Designing a nanobody against a Planosporangium condensation domain protein

A tryptophan on a loop of the target is the landmark of this site, met by several nanobody side chains at once. The target is a condensation domain-containing protein from Planosporangium thailandense, and the sequence may be just one domain of it. All structures here are models, and all effects on binding are predicted from them rather than measured.

Target sequence: LSQGDQGVYLEQNTFVLDGVPDPRVLGAAWQHVVDATPVLRSRIAWEGVAEPVQVVCRRVGVPIGYLDWSHLPEADRRRELRQLLASERERGIDLAVAPLMRLTLARLSATEVQVVWTFHHVLLDGWSTFQLLTD

Starting nanobody: QVQLVESGGGLVQAGGSLRLSCAASGFTSPPLIMAWYRQAPGKEREWVAAIQYGTSTTRYADSVKGRFTISRDNAKNTVYLQMNSLKPEDTAVYYCNVLGLELGGGLPNYWGQGTQVTVSA

This is the structural model for those sequences.
């Protein structure tokens, strides 16, 4: 619980989805929402402009990591999740490179996937879009 | 009230060095980005360097890469621009810029009054 500026303005949503035999289908669905939602493709730009501005990129690939935790005991899964969350927070998100998010999908069983979604608060202007993703 | 105060400008011969400082005060939350811009007579204001809060990621305009270094002191809310190997083309008014983040999601820009840097041949 460092009081430094690591992880400032980062949000991390974690949850488990069941009924997902192929995590790559979930990754594709995430990519589809980003493709359809301009604010989720935004970044900050300062080159070639007189002041920093938020810009929407035409097309961006969501950085998605795929892991397999199905062979790990529950205690090890919790440790891996804790370590993943800490490392993502330490790494942060570069505001100059859209999208301002990363996704990790970890298989837990034949049908269960742990979702770890790290994104920057700048995207909170798209709060209604975020609620659409959860609907 | 947000205030940005630049200092450290002056006259220097080509090949010399200067260190600019920008003291920031009055912020209720940490800024997103602290940056330096410059404007030479008869030209548009251009970006020079930026440092992101949180990641400490730095970025530089191609014209200054390898010569200028941006850094910050979290305890003093101060950003610095170390300018080495200065050239006459670096002559400009240098402005401190802060991009903030408001609770409502606004991204306000704050500007200092500028500090003159003059590099003689």
């Amino acid at each position: 619980l460092s009081q430094g500026d690591q992880g400032v303005y980062l949000e991390q949503n974690t949850f488990v989805l069941d009924g997902v035999p192929d995590p790559r289908v979930l990754g594709a669905a995430w990519q589809h929402v980003v493709d359809a939602t301009p604010v989720l493709r935004s970044r900050i730009a300062w080159e070639g402009v007189a002041e920093p501005v938020q810009v929407v990129c035409r097309r961006v690939g969501v950085p998605i990591g795929y892991l397999d935790w199905s062979h790990l005991p529950e205690a090890d899964r919790r440790r891996e999740l804790r370590q993943l969350l800490a490392s993502e927070r330490e790494r942060g998100i570069d505001l100059a490179v859209a999208p301002l998010m990363r996704l990790t999908l970890a298989r837990l069983s034949a049908t269960e996937v742990q979702v770890v979604w790290t994104f920057h608060h700048v995207l909170l202007d798209g709060w209604s879009t975020f609620q659409l993703l959860t609907d | 009230q947000v205030q940005l105060v630049e200092s450290g400008g002056g006259l220097v011969q080509a090949g010399g060095s200067l260190r600019l400082s920008c003291a920031a005060s009055g912020f209720t939350s940490p800024p997103l980005i602290m940056a330096w811009y410059r404007q030479a007579p008869g030209k548009e204001r251009e970006w020079v360097a930026a440092i992101q809060y949180g990641t400490s990621t730095t970025r530089y305009a191609d014209s200054v890469k390898g010569r200028f270094t941006i850094s910050r002191d979290n305890a003093k809310n101060t950003v610095y621009l170390q300018m080495n190997s200065l050239k006459p083309e670096d002559t400009a008014v240098y402005y401190c810029n802060v991009l903030g983040l408001e609770l409502g999601g606004g991204l306000p820009n704050y500007w200092g009054q500028g500090t003159q840097v003059t590099v003689s041949a």

Numbering is sequential along each chain rather than by an antibody scheme. Residues belong to the nanobody unless marked as the target's. Each variant is made from, and compared with, the parent sequence, meaning the best design so far.

Q: What does P30W+Q52N do to the starting nanobody?

A: It is expected to reduce affinity. In CDR2, Q52 hydrogen-bonds to the backbone of target I93 and L95, which asparagine, one carbon shorter, hardly reaches. In CDR1, W30 adds packing on target V8, while the backbone bond to target Y9 passes to P31. The shorter reach at 52 is a plausible cause, and neither edit is kept.

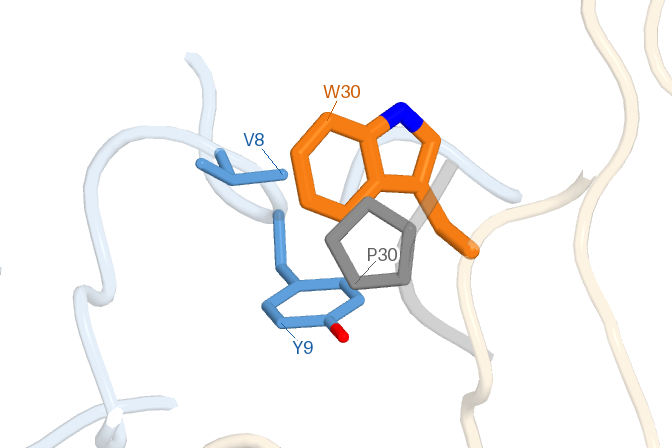
P30W beside target V8 and Y9, with the old side chain gray, the new one orange and target residues blue. The close-ups each come from a single predicted structure, whose polar contacts are dashed; the text goes by what most predictions agree on, which may be fewer bonds.

Q: How does R59Y+L101Y fare?

A: This variant is expected to enhance affinity and becomes the parent sequence. In CDR2, Y59 trades a salt bridge with target D94 for a hydrogen bond and packing, still touching target W46 and A96. In CDR3, Y101 extends beyond target Y9 to target H121 and V122, bonding to the histidine's backbone. Each tyrosine offers both a broad ring and a hydroxyl, so either could explain the gain.

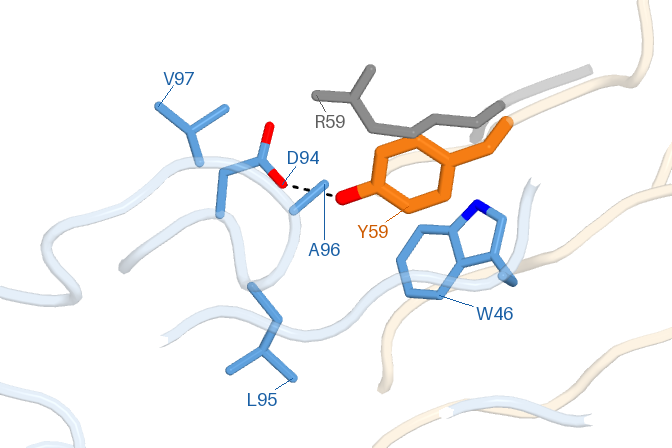
R59Y with target W46, D94 and A96.

Q: What follows from N97G+L107E in CDR3?

A: Affinity is expected to drop sharply. N97 rests against target P52 and L107 against target Q54, but neither replacement holds a lasting contact. Glycine has no side chain to offer, and glutamate probably prefers water to the place leucine fills.

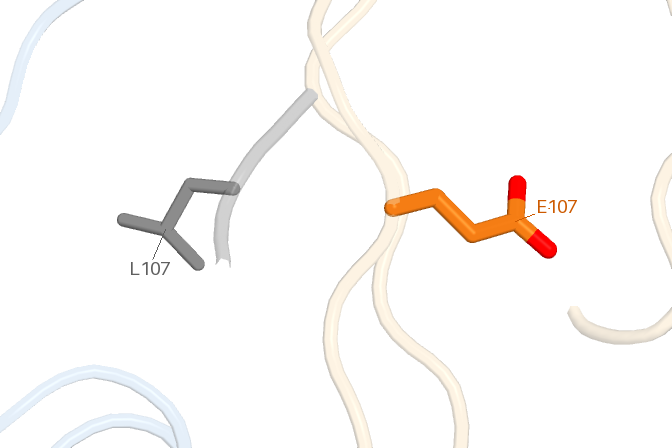
L107E, with the old nanobody laid onto the new pose and no target residue near enough to draw.

Q: What happens with P30W+G100L?

A: The pair is expected to enhance affinity, and both edits carry forward. W30 keeps proline's packing on target V8 and Y9 and also reaches target H121, while P31 takes over the backbone bond to target Y9. Position 100 has no stable contact before or after. The larger ring is the visible gain, but L100 could help by restraining CDR3.

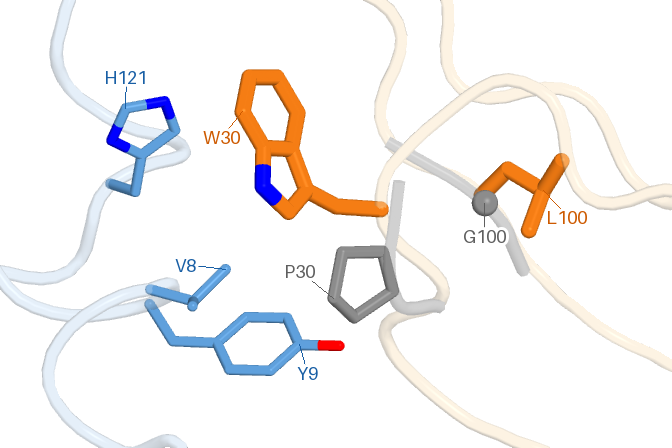
P30W+G100L with target V8, Y9 and H121.

Q: How does CDR2 respond to G54N+S56T?

A: A large reduction in affinity is expected. The backbone of G54 hydrogen-bonds to target Q6, whereas N54 leans on target Y9 instead. Neither residue at 56 engages the target steadily. Farther off, Y37 and N109 lose bonds to the target backbone, suggesting that the disturbance spreads.

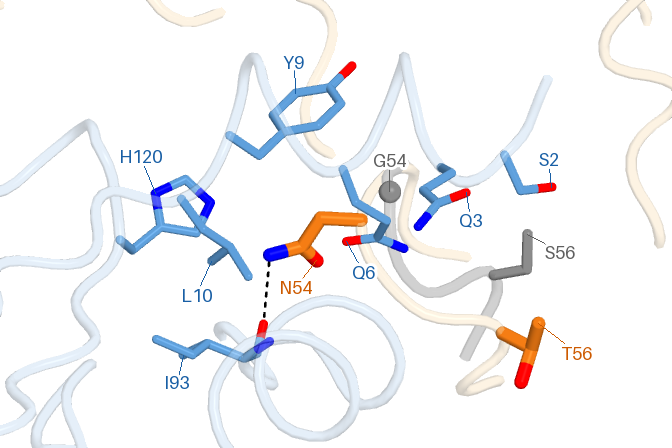
G54N+S56T near target Q6, Y9 and I93.

Q: What comes of restoring two starting residues with W30P+Y101L?

A: This is expected to reduce affinity greatly. P30 regains its backbone bond to target Y9 but does not reach target H121. L101 touches target Y9 and H121 but gives up target V122. The two aromatic rings seem to cover this patch better, though their contributions cannot be separated.

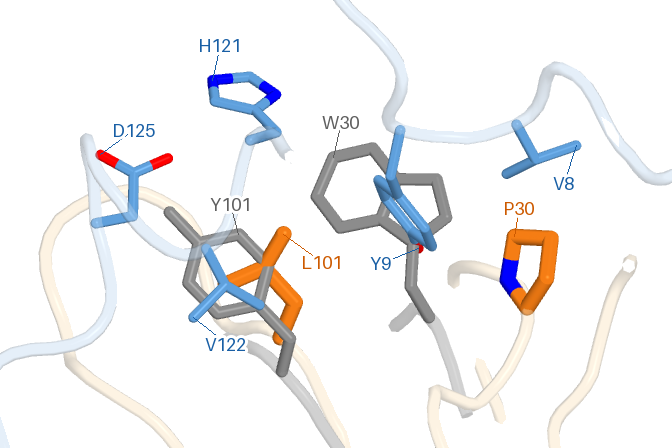
W30P+Y101L with target V8, Y9, H121 and V122.

Q: What is the effect of P31V+Y53M?

A: Affinity is expected to fall. V31 lacks proline's backbone bond to target Y9, and M53 leaves that same ring to merely graze target D5. G54 also loses its bond to target Q6. Replacing two fairly rigid residues may loosen the fit of CDR1 and CDR2.

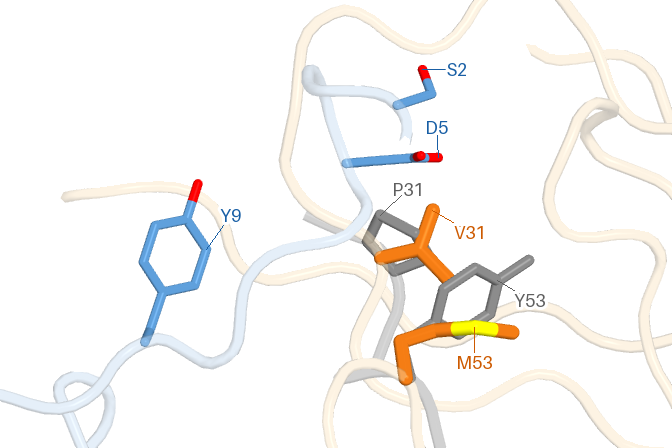
P31V+Y53M with target S2, D5 and Y9.

Q: How does L32M+Y59T compare with the parent sequence?

A: It is expected to reduce affinity. M32 keeps leucine's contacts with target Y9 and L95 and adds target V122. T59 hydrogen-bonds to target W46, but surrenders tyrosine's broad packing and its bond to target D94. That loss probably outweighs anything methionine adds.

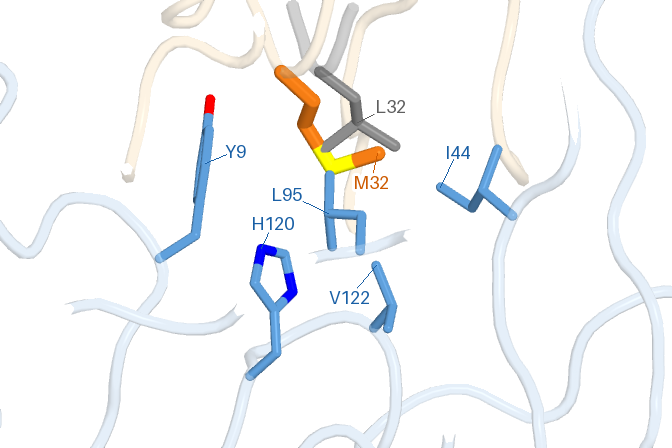
L32M among target Y9, L95 and V122.

Q: What about G54F+Y101F?

A: Expected affinity is much reduced. F101 lies on target H121 and V122 just as tyrosine does. F54 gives up the backbone bond to target Q6 and settles on target Y9, which Y53 no longer touches. The contacts point toward position 54, although the missing hydroxyl at 101 may matter too.

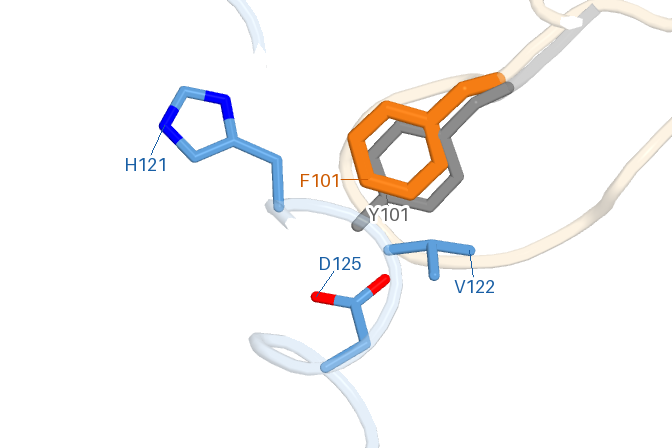
Y101F beside target H121, V122 and D125.

Q: Where does L32F+N109T lead?

A: It is expected to reduce affinity substantially. The bulkier F32 reaches target H120 and V122 but leaves target L95. In CDR3, T109 touches target P52 without asparagine's hydrogen bond to that backbone or its packing on target E51. Y37 and G54 lose hydrogen bonds too, so the new contacts apparently cost too much.

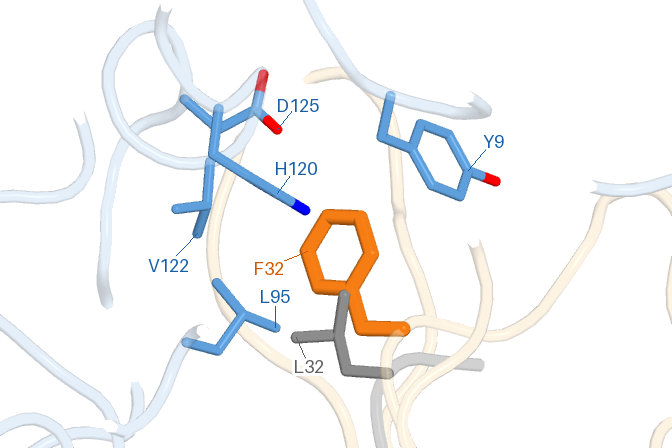
L32F among target Y9, L95, H120 and V122.

Q: What does L32A+Y53K do?

A: A steep loss of affinity is expected. Both original residues press against target Y9, and neither replacement does: A32 only brushes target L95, and K53 scarcely meets target D5 despite their opposite charges. The nanobody shifts on the target, consistent with the loss of a hydrophobic support.

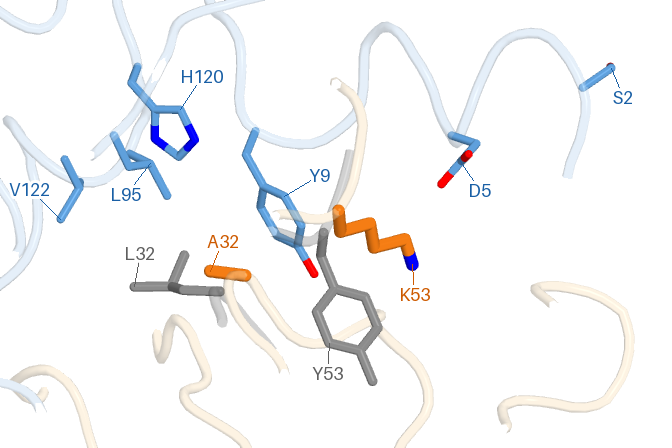
L32A+Y53K with target D5, Y9 and L95.

Q: How does Y59L+Y101R turn out?

A: The variant is expected to reduce affinity strongly. R101 keeps the packing on target H121 and V122, hydrogen-bonds to the histidine and forms a salt bridge with target D125. L59, however, retains only target W46, losing target D94 and A96. A new charge pair does not guarantee a net gain, perhaps because charges must shed water to meet.

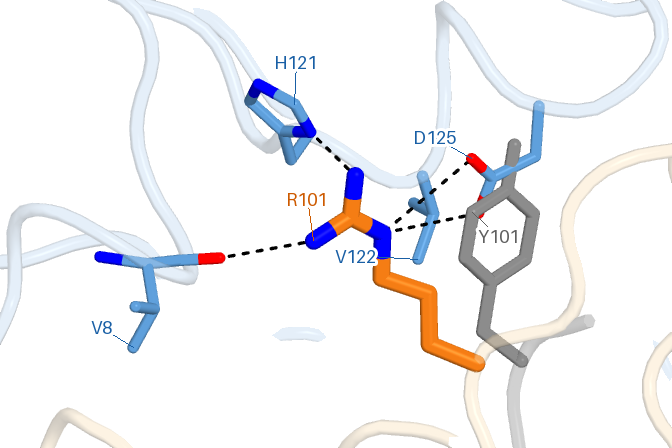
Y101R with target H121, V122 and D125.

Q: What results from Q52M+N97K?

A: Affinity is expected to be far lower. The models give no reliable placement for this nanobody, so its new contacts are unknown. Methionine cannot reproduce glutamine's bonds to the backbone of target I93 and L95, and lysine brings length and charge where N97 meets target P52. Either could upset the fit.

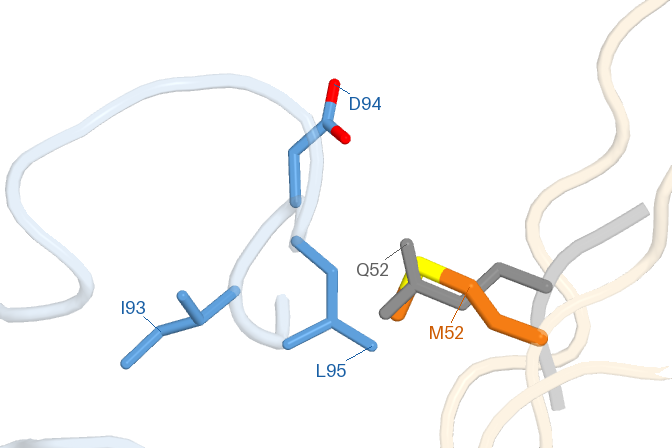
Q52M with target I93, D94 and L95.

Q: What changes with A50Y+Y59N?

A: These CDR2 edits are expected to reduce affinity by a wide margin. Y50 touches target W46, as alanine already does, and finds no further partner. N59 lets go of target W46, D94 and A96 altogether. A ring at 50 seems unable to stand in for one at 59.

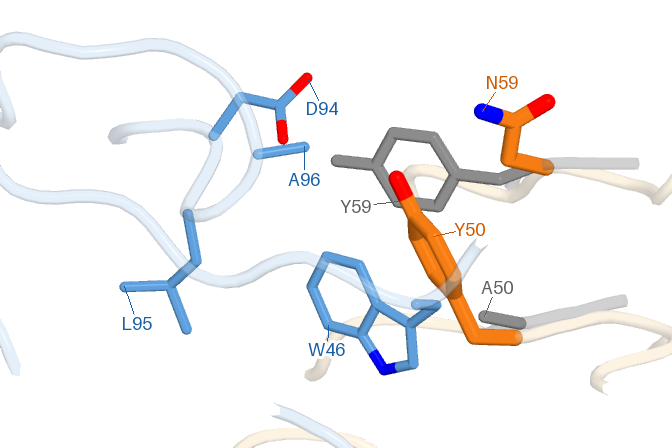
A50Y+Y59N with target W46, D94 and A96.

Q: And Q52F+T55Y?

A: A major reduction in affinity is expected, and the complex is too uncertain to read contacts from. Phenylalanine lacks the amide with which Q52 grips the target backbone, and tyrosine is much larger than the threonine lying against target G92. Lost bonds and crowding are both possible explanations.

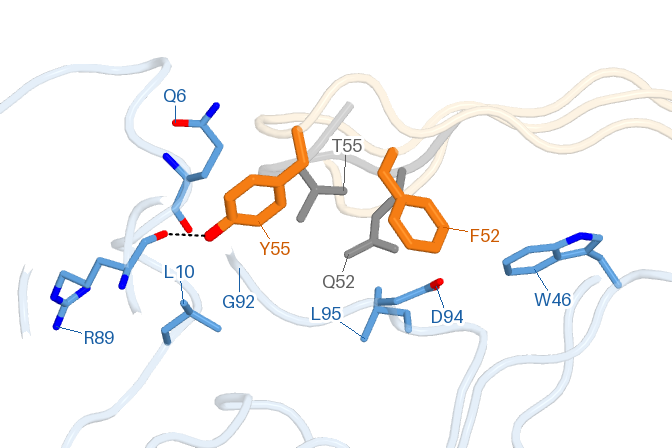
Q52F+T55Y near target G92, D94 and L95.

Q: What is the effect of I33T+L103R?

A: It is expected to enhance affinity, and this variant becomes the parent sequence. In CDR1, T33 keeps target W46 but loses target L95. In CDR3, position 103 goes from skimming target D125 to skimming target L124. These contacts do not explain the gain. It may be indirect, since W30 trades packing on target Y9 for a backbone bond to it and gains target G4 and D5.

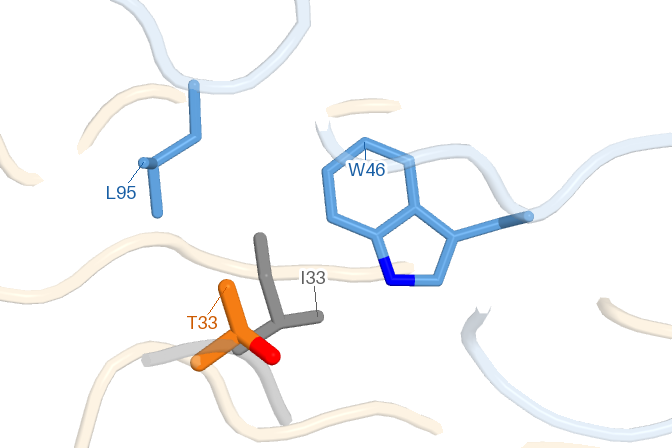
I33T beside target W46 and L95.

Q: How does G54D+Y59W fare?

A: Affinity is expected to decline. In this parent sequence, the G54 backbone bonds to target D5 and G7, while D54 makes only glancing contact and brings a negative charge near target D5. W59 covers the same residues as tyrosine but loses the hydrogen bond to target D94. Either loss could be responsible.

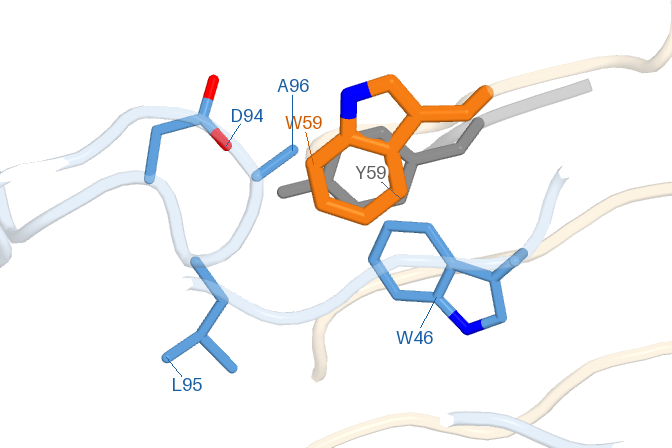
Y59W with target W46, D94 and A96.

Q: What happens with Q52N+Y59H?

A: The pair is expected to reduce affinity. N52 keeps the bond to the backbone of target I93 but not that to target L95. H59 still bonds to target D94, though its smaller ring no longer packs there. G54 also loses its backbone bonds, so even these similar side chains seem to unsettle CDR2.

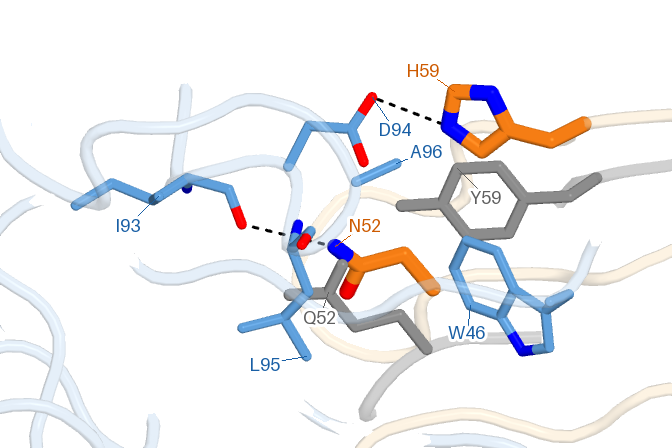
Q52N+Y59H with target W46, I93, D94 and L95.

The best design overall carries P30W+I33T+R59Y+G100L+L101Y+L103R. Together these edits are expected to enhance affinity greatly over the start, and the interface is modelled with confidence.

Final nanobody: QVQLVESGGGLVQAGGSLRLSCAASGFTSWPLTMAWYRQAPGKEREWVAAIQYGTSTTYYADSVKGRFTISRDNAKNTVYLQMNSLKPEDTAVYYCNVLLYERGGGLPNYWGQGTQVTVSA

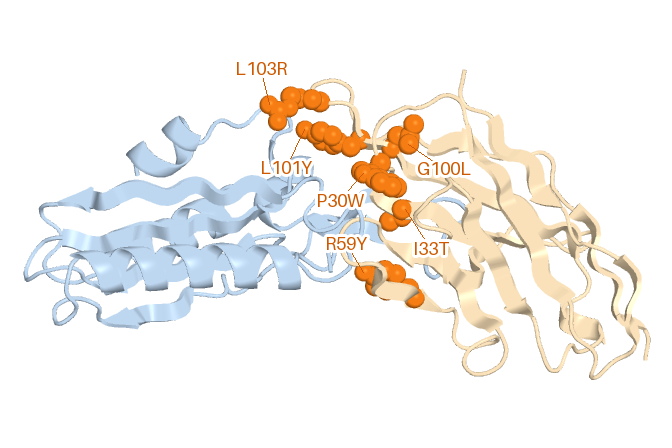
The final complex, with the target pale blue, the nanobody pale orange and side chains that differ from the start as orange spheres.

What, then, does this target want from a binder? Because edits come in pairs, each preference is an inference. The predictions favor aromatic side chains at three places: tryptophan at 30 along the target loop from G4 to Y9, tyrosine at 101 against target H121 and V122, and tyrosine at 59, which both covers target W46 and A96 and bonds to target D94.

They also favor glutamine at 52, long enough to bond to the backbone of both target I93 and L95, glycine at 54 for a close backbone approach, and a medium-sized leucine at 32 against target Y9. Framework Y37, R45 and W111, with N97, L99 and N109 in CDR3, hold the target stretch from A50 to P52, while T33, W47 and A50 surround target W46. L100 and R103 accompany predicted gains without a clear contact role.

The predictions disfavor variants that add a side chain at 54, replace Q52 or Y59, resize L32, or put charges in place of the packing residues at 53, 97, 101 and 107. In general, they favor added packing that leaves the hydrogen bonds of CDR2 to the target backbone at I93 and L95 intact.